# Nanobody swaps against a recombinase zinc beta ribbon domain-containing protein

The bacterial target, possibly a single domain of the protein: MILGKCPYCSDGNVEVRDKEVSGKKVKLYACSNAHWKTEDGELFELRDDASCEFRIWQNALGKYGKWLTYKEVRELLENETIEVELLSKKYGKKVYYKKFITLNPEYGVSVIWD

The starting nanobody: EVQLVESGGGLVQAGGSLRLSCAASGFTDDFGYWGWYRQAPGKQRVVVASIFIAGFIRYANSVKGRFTISRDNAKNTVYLQMNSLKPEDTAVYYCARDTDGGIPGRYSWGQGTQVTVSS

Backbone model:
């Protein structure tokens, strides 16, 4: 499944890949030119024949209660920046707040804080 | 408060090996960025090896094949195995961590550990 053009290479498309991390099924939204190898299923090294390394884990913002949907990833790839709802746990209670998130070449996606 | 403590540096002859450790405390989650950086005298601090969120690894070209980054999540510790050391690897090595999803400039840093490689 293709979600959009890769923002960081000339001919790649961002596709959905099914992964398992620590026994949990997780989607990886990765450039078609980005490929990793792993020996332990937890650490991933870019293959020597890969020409791109852009990817976003579905759960990249999981510490803020946010798992990225296909729609959100499509909107990110089209607009570079979108607004999402994040969760913060502060002083023993849950606080929901809206923040912009943006594409990042190293992390895949980053939160824009004040 | 978040703290990072590096250890394992020292003096070693060229061709030798060292293993650096970085133990983190005060963190409440298992996600985020881990990085090893180094700073040689009179030079800028540069990245050596990184673990990005969900376990993606990147190495600087100058160390690929010689250095291996790893982690032990149960101990909240990241390691740098340095093999085939060269005099140009001499530097202060710093551990860096970011738990806020990759916000530039928000890294926590250790105090550094000296690695000296004699010829």
């Amino acid at each position: 499944m293709i979600l959009g053009k890769c923002p960081y290479c000339s001919d790649g498309n961002v596709e959905v890949r099914d992964k398992e991390v620590s026994g949990k099924k997780v989607k990886l939204y990765a450039c078609s030119n980005a490929h990793w190898k792993t020996e332990d299923g937890e650490l991933f090294e870019l293959r020597d024949d890969a020409s791109c390394e852009f990817r976003i884990w579905q759960n990249a913002l999981g510490k803020y209660g946010k798992w990225l949907t296909y729609k959100e990833v499509r909107e990110l790839l089209e607009n570079e920046t979108i607004e999402v709802e994040l969760l913060s746990k502060k002083y023993g209670k849950k606080v929901y707040y809206k923040k912009f998130i943006t594409l990042n070449p190293e992390y895949g996606v980053s939160v824009i804080w004040d | 408060e978040v703290q990072l403590v590096e250890s394992g540096g020292g003096l070693v002859q060229a061709g030798g090996s060292l293993r650096l450790s970085c133990a983190a405390s005060g963190f409440t989650d298992d996600f985020g960025y881990w990085g090893w950086y180094r700073q040689a005298p009179g030079k800028q601090r540069v990245v050596v090896a990184s673990i990005f969120i969900a376990g993606f690894i990147r190495y600087a070209n100058s160390v690929k094949g010689r250095f291996t980054i790893s982690r032990d999540n149960a101990k909240n510790t990241v390691y740098l195995q340095m093999n085939s050391l060269k005099p140009e690897d001499t530097a202060v090595y710093y551990c860096a961590r970011d738990t806020d999803g990759g916000i530039p400039g928000r890294y926590s840093w250790g105090q550094g550990t000296q690695v000296t490689v004699s010829s």

Residues are numbered sequentially along each chain, not by an antibody scheme. The site combined strand residues, including target R55, W57 and S110, with several loops. The nanobody's CDR2 initially paired with the backbone of target F44 and reached target W36, W57, E53 and E106. CDR1 met target Y107, and CDR3 reached target K63, Y107, S110 and W113.

Every structure, gain, loss and tie described here was computed, not measured.

## Step 1: F56M+I57V+I103F

When F56M+I57V+I103F went into the binder, predicted affinity fell below that of the starting design, the first reference. Binder F56 had rested among target L28, W36, F44, R55 and W57, while binder I57 met target L43 and binder I103 met target W113. The variant could not be placed reliably, so its contacts were unknown.

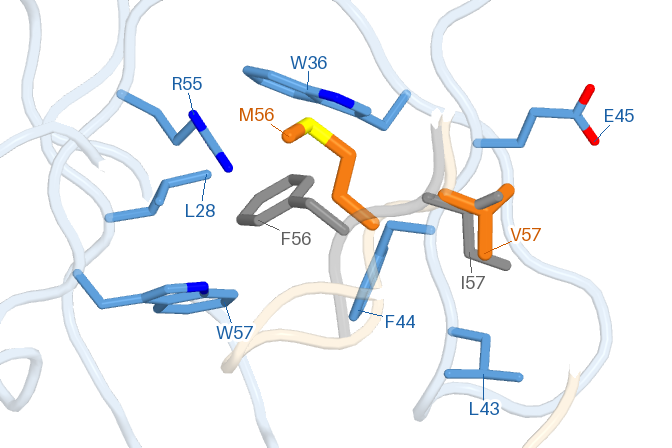
F56M+I57V overlaid on the earlier pose near target W36, L43 and F44, with old side chains gray, new ones orange and target residues blue. Here and below, any dashes link polar atoms that lie close in one sampled model; the text follows the consensus of the predictions, so the two can differ.

## Step 2: D29T+I51V+I57W

The D29T+I51V+I57W variant was predicted to perform worse than the reference. Both replaced isoleucines had leaned on target L43. Shrinking one and enlarging the other may have spoiled that fit, but no dependable pose emerged to show it.

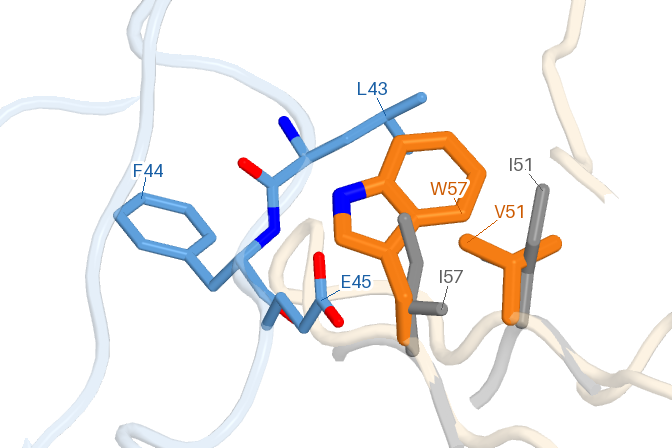
I57W+I51V overlaid on the earlier pose beside target L43, F44 and E45.

## Step 3: D29H+F52Y+D98E

Against the reference, D29H+F52Y+D98E was predicted to make a poorer binder. Binder F52 had lain against target E106 and Y107, where an added hydroxyl might not fit. The variant's placement was too uncertain to test that idea.

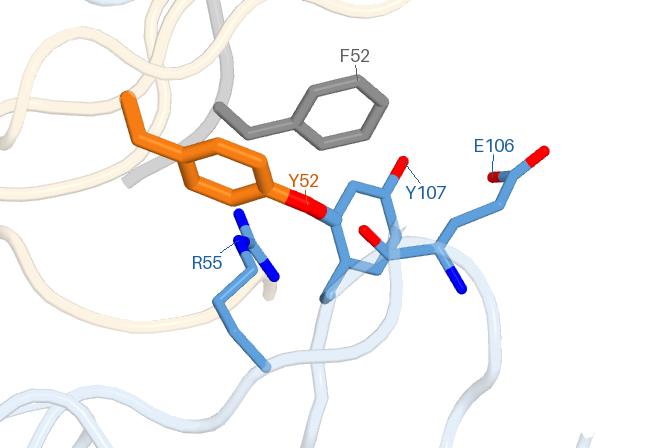
F52Y beside target R55, E106 and Y107.

## Step 4: G55K+D100Y+G101A

With G55K+D100Y+G101A, computed affinity dropped. Binder G55 had hydrogen-bonded to target F44, backbone to backbone. Glycine permits turns that other residues resist, so the swaps may have strained the loops, though the variant had no trustworthy pose.

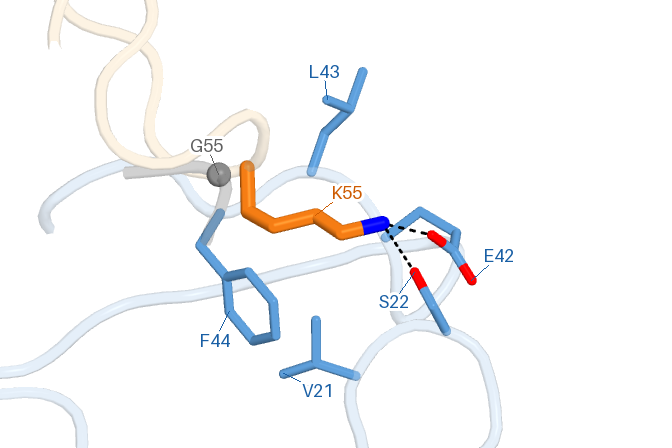
G55K near target E42, L43 and F44.

## Step 5: F56L+R58K+I103D

The F56L+R58K+I103D variant performed better in the predictions and became the reference. Binder L56 kept contact with target W36, F44 and R55, and binder K58 retained the salt bridges to target E53 and E106 while settling against the former. Binder D103 gave up target W113. Elsewhere, binder F31, I53 and I57 gained packing with target N59, W57 and E45, respectively, suggesting that smaller side chains let the loops seat differently.

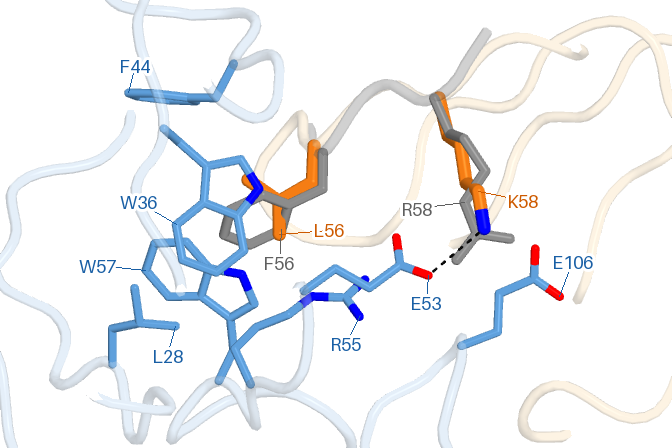
F56L+R58K among target W36, F44, E53 and E106.

## Step 6: G32Y+T99D+R106K

G32Y+T99D+R106K was predicted to make a far better binder and was carried forward. Where glycine had made no lasting contact, binder Y32 lay against target A60, K63, Y64 and Y107 and hydrogen-bonded to the A60 backbone. Binder D99 kept a backbone bond to target K63, binder D98 gained a hydrogen bond to target Y107, and binder K106 let go of target W113. Filling space with tyrosine plausibly drove the gain, although that swap was not isolated.

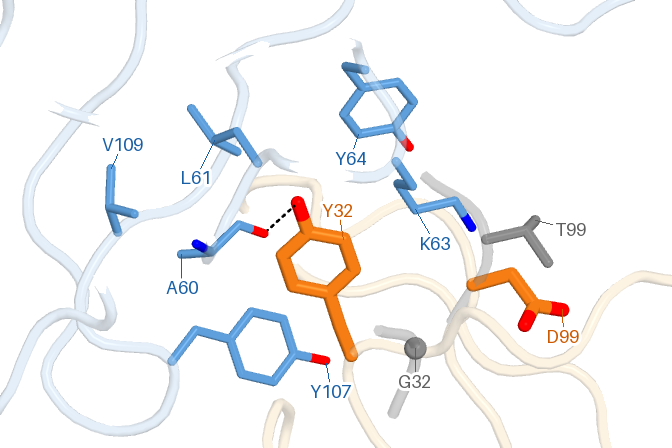
G32Y+T99D beside target A60, K63, Y64 and Y107.

## Step 7: G55I+D100L+D103R

When G55I+D100L+D103R went in, predicted affinity fell sharply. Binder I55 reached target L28, W36, R55 and W57 but lost the backbone pairing with target F44. Binder L100 and R103 picked up target Y107 and W113, while binder Y32 lost target A60 and Y64. The added packing apparently could not replace what it displaced.

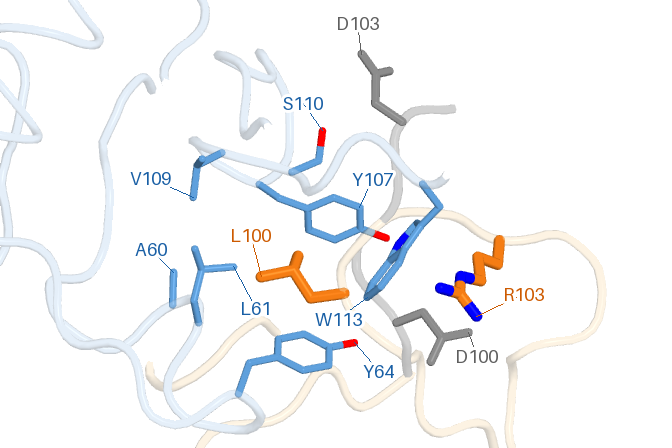
D100L+D103R near target Y64, Y107 and W113.

## Step 8: I53F+A54D+G105P

The I53F+A54D+G105P variant was computed to outperform the reference and replaced it. Binder F53 spanned target W57, A60 and Y107, where isoleucine had met only A60. Binder D54 added a salt bridge to target R55 and a hydrogen bond to target W57, both natural partners for a carboxylate. Binder P105 only grazed target Y107, though it may have stiffened CDR3. Binder L56 shifted from target W36 and F44 to target E45.

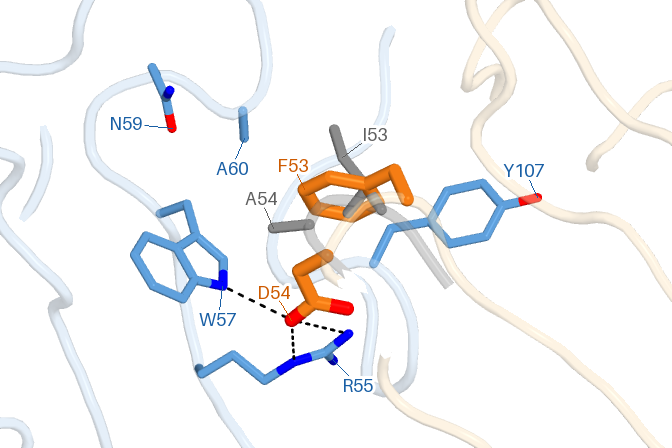
A54D+I53F beside target R55, W57, A60 and Y107.

## Step 9: F27H+L56V+D98T

F27H+L56V+D98T was predicted to leave a weaker binder. Binder T98 lost the hydrogen bond that aspartate had made to target Y107, and binder F53 also left that ring. Binder V56 traded target E45 for W36 and R55, while binder H27 made no stable contact. A looser hold on target Y107 may explain the decline.

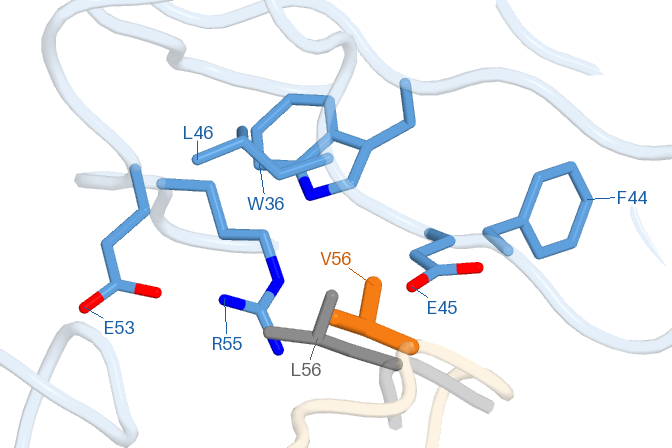
L56V near target W36, E45 and R55.

## Step 10: K58R+G101A+D103Y

With K58R+G101A+D103Y, modelled affinity declined. Binder R58 and Y103 preserved their predecessors' contacts, and binder A101 added target Y107 and S110. Those contacts did not explain the result, although binder F53 and L56 slipped off target Y107 and E45.

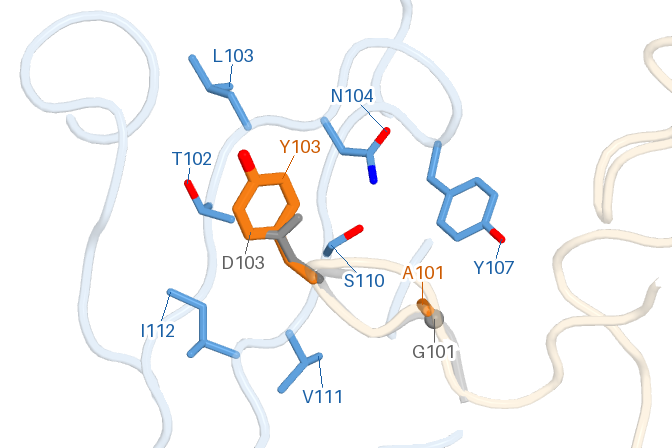
D103Y+G101A beside target T102, S110 and V111.

## Step 11: Y33H+L56G+I57Y

The Y33H+L56G+I57Y variant was predicted to perform far worse than the reference. Binder Y33 had touched target Y107, and binder L56 and I57 together had covered target L43 and E45. No reliable pose remained, perhaps because the swaps disturbed the segment paired with target F44.

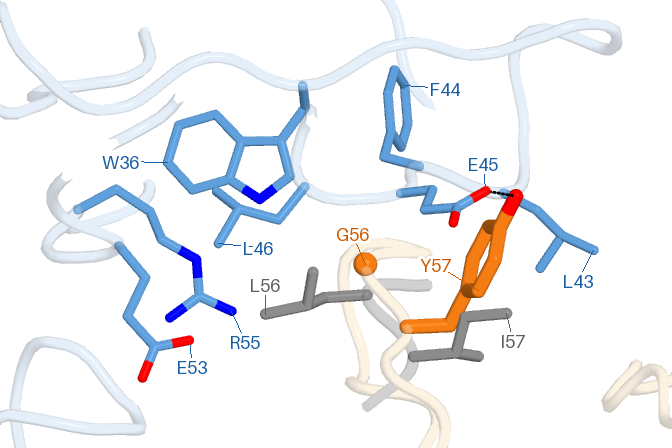
I57Y+L56G near target L43, F44 and E45.

## Step 12: F53N+L56K+G102Y

Against the reference, F53N+L56K+G102Y was predicted to make a much poorer binder. Asparagine removed the ring that had spanned target W57, A60 and Y107, while lysine and tyrosine added charge and bulk at the interface. With the binding mode unresolved, any of these could have been responsible.

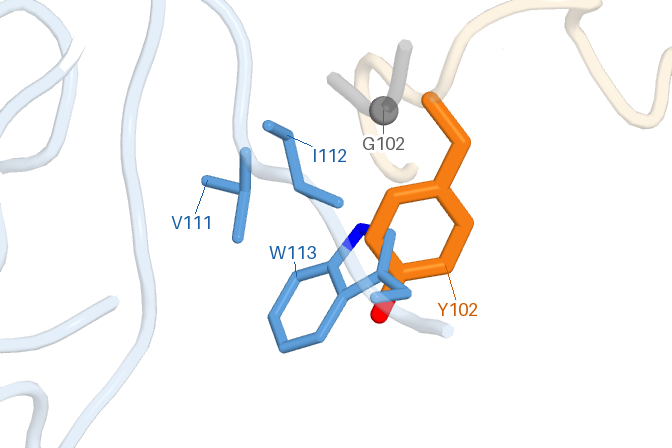
G102Y overlaid on the earlier pose near target V111, I112 and W113.

## Step 13: D30L+Y32F+D99E

When D30L+Y32F+D99E went in, predicted affinity held, and the reference stayed. Binder F32 lost the hydrogen bond to target A60 but sat against target L61, Y64 and Y107. Binder L30 and E99 maintained contact with target K63. The tyrosine hydroxyl therefore seemed dispensable in this combination.

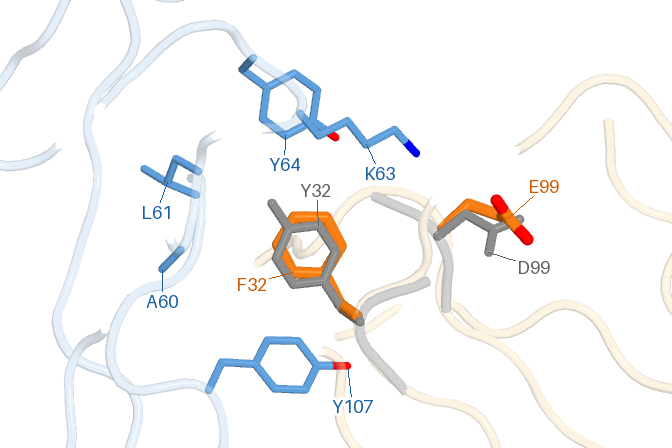
Y32F+D99E beside target A60, K63 and Y64.

## Step 14: Y32M+F53W+D100F

The Y32M+F53W+D100F variant was computed to be on par with the reference and was not kept. Binder M32 retained only target K63, binder W53 covered target W57, N59 and A60, and binder F100 preserved the backbone bond to target Y64. The larger ring at binder position 53 may have offset the contacts lost at 32.

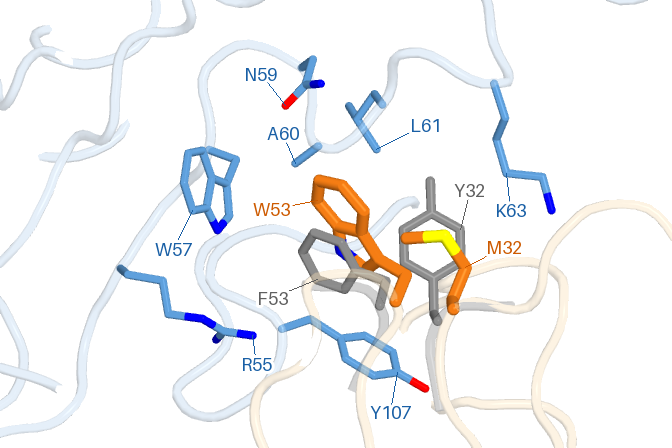
F53W+Y32M near target W57, N59, A60 and K63.

## Step 15: F53I+D54F+D99T

F53I+D54F+D99T was predicted to leave binding about unchanged, so the reference stood. Binder I53 made only glancing contact, and binder F54 exchanged aspartate's polar bonds for packing against target V21, W57 and N59. Binder T99 kept its backbone bond to target K63, which gained a salt bridge from binder D29. Gains and losses apparently balanced.

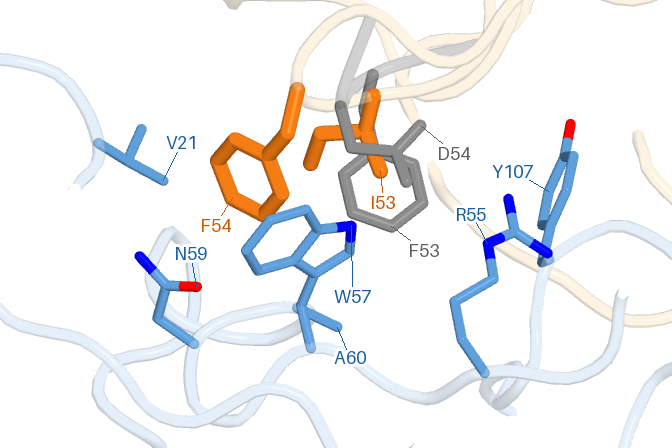
D54F+F53I beside target V21, R55, W57 and N59.

## Step 16: Y32W+D54Y+G101L

With Y32W+D54Y+G101L, expected affinity fell steeply. Binder W32 kept the hydrogen bond to target A60 but lost target Y64 and Y107. Binder Y54 spread across target V21, V26, W57 and N59 without the salt bridge, and binder L101 pressed on target Y107, V109 and S110. Since step 15 had tolerated losing that bridge, bulk at binder position 32 or 101 seemed the likelier cause.

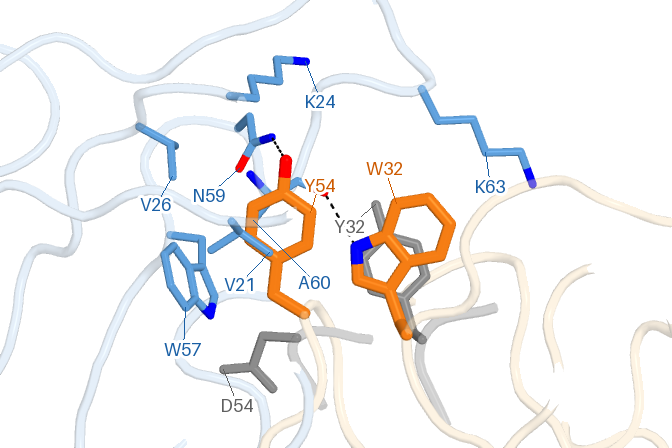
D54Y+Y32W near target V21, W57, A60 and K63.

## Step 17: D29S+D99E+Y107F

The D29S+D99E+Y107F variant roughly matched the reference in the predictions and was not adopted. Binder S29 gained a hydrogen bond to target K63, and binder E99 kept its backbone bond there, which needs no particular side chain. Binder F107, like the tyrosine before it, merely brushed target Y107.

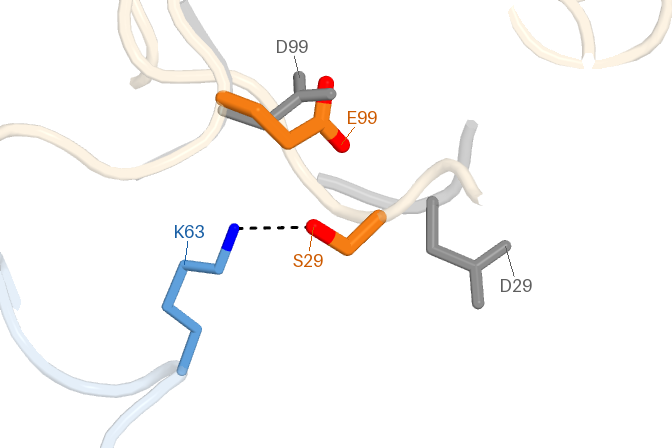
D99E+D29S beside target K63.

## Step 18: Y32W+I51L+G102T

Y32W+I51L+G102T was predicted to make a poorer binder. Binder W32 lay against target A60, L61 and Y107, losing the hydrogen bond and the contacts with target K63 and Y64. Binder L51 still scarcely reached target L43, while binder T102 met target W113. Tryptophan again seemed an awkward fit, though a glycine had also been replaced.

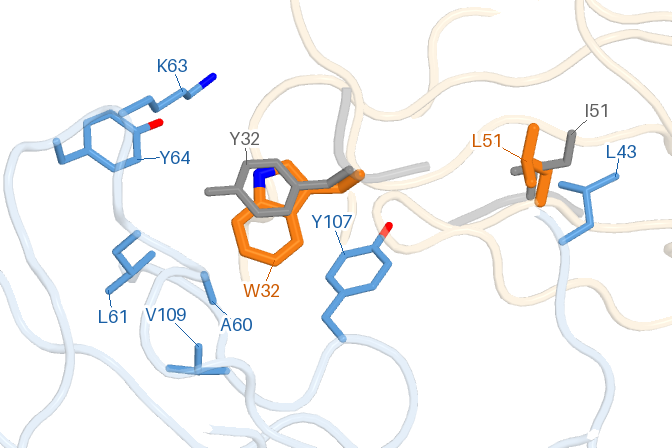
Y32W+I51L near target L43, A60, Y64 and Y107.

## Step 19: Y32P+L56M+K58R

When Y32P+L56M+K58R went in, computed affinity decreased. Binder P32 made no persistent contact, and binder F53 lost target W57 and A60. Those losses apparently outweighed the packing of binder M56 against target W36, F44, R55 and W57, even with binder R58 preserving the salt bridges.

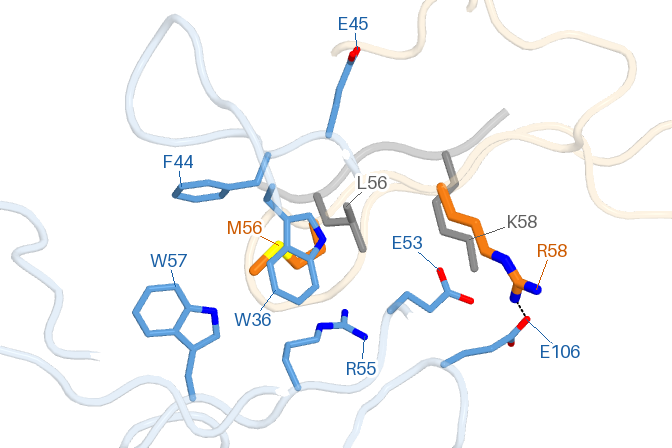
L56M+K58R among target W36, F44, E53 and E106.

## The resulting design and the target's preferences

The best design came from step 8 and was predicted to bind far better than the start, with a confidently modelled interface. It carried G32Y+I53F+A54D+F56L+R58K+T99D+I103D+G105P+R106K.

Its sequence: EVQLVESGGGLVQAGGSLRLSCAASGFTDDFYYWGWYRQAPGKQRVVVASIFFDGLIKYANSVKGRFTISRDNAKNTVYLQMNSLKPEDTAVYYCARDDDGGDPPKYSWGQGTQVTVSS

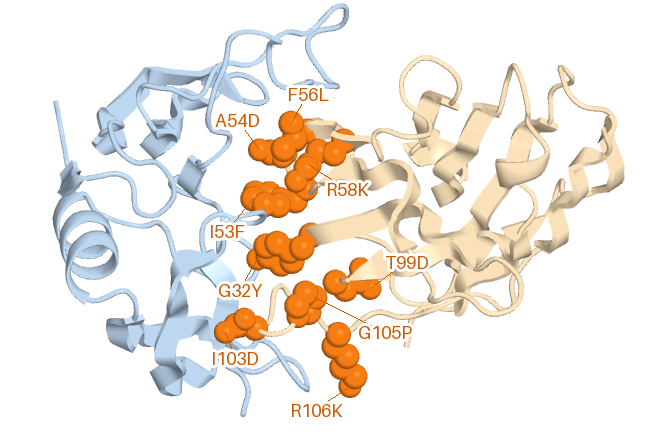
The final complex, with the target pale blue, the binder pale orange and side chains that differ from the start as orange spheres.

Because swaps came in groups, preferences at single positions remained inferences. In CDR1, the predictions favored tyrosine at binder position 32, against target K63, Y64 and Y107. Phenylalanine and methionine were tolerated there, whereas tryptophan and proline appeared only in poorer variants. Binder Y33, F52 and D98 completed the hold on target Y107.

In CDR2, they favored a hydrophobic residue at binder position 53 and aspartate at 54 facing target R55 and W57, with phenylalanine a possible alternative. Leucine suited binder position 56, and lysine at 58 fared better than arginine against the acidic target E53 and E106. Binder G55 and I57 supplied the backbone pairing with target F44.

CDR3 worked largely through backbone bonds to target K63, Y64 and V111, and binder position 99 accepted aspartate, glutamate or threonine. The predictions argued against replacing binder I57 or the glycines at 55, 101 and 102: every variant that did so fared worse, even when it added contacts.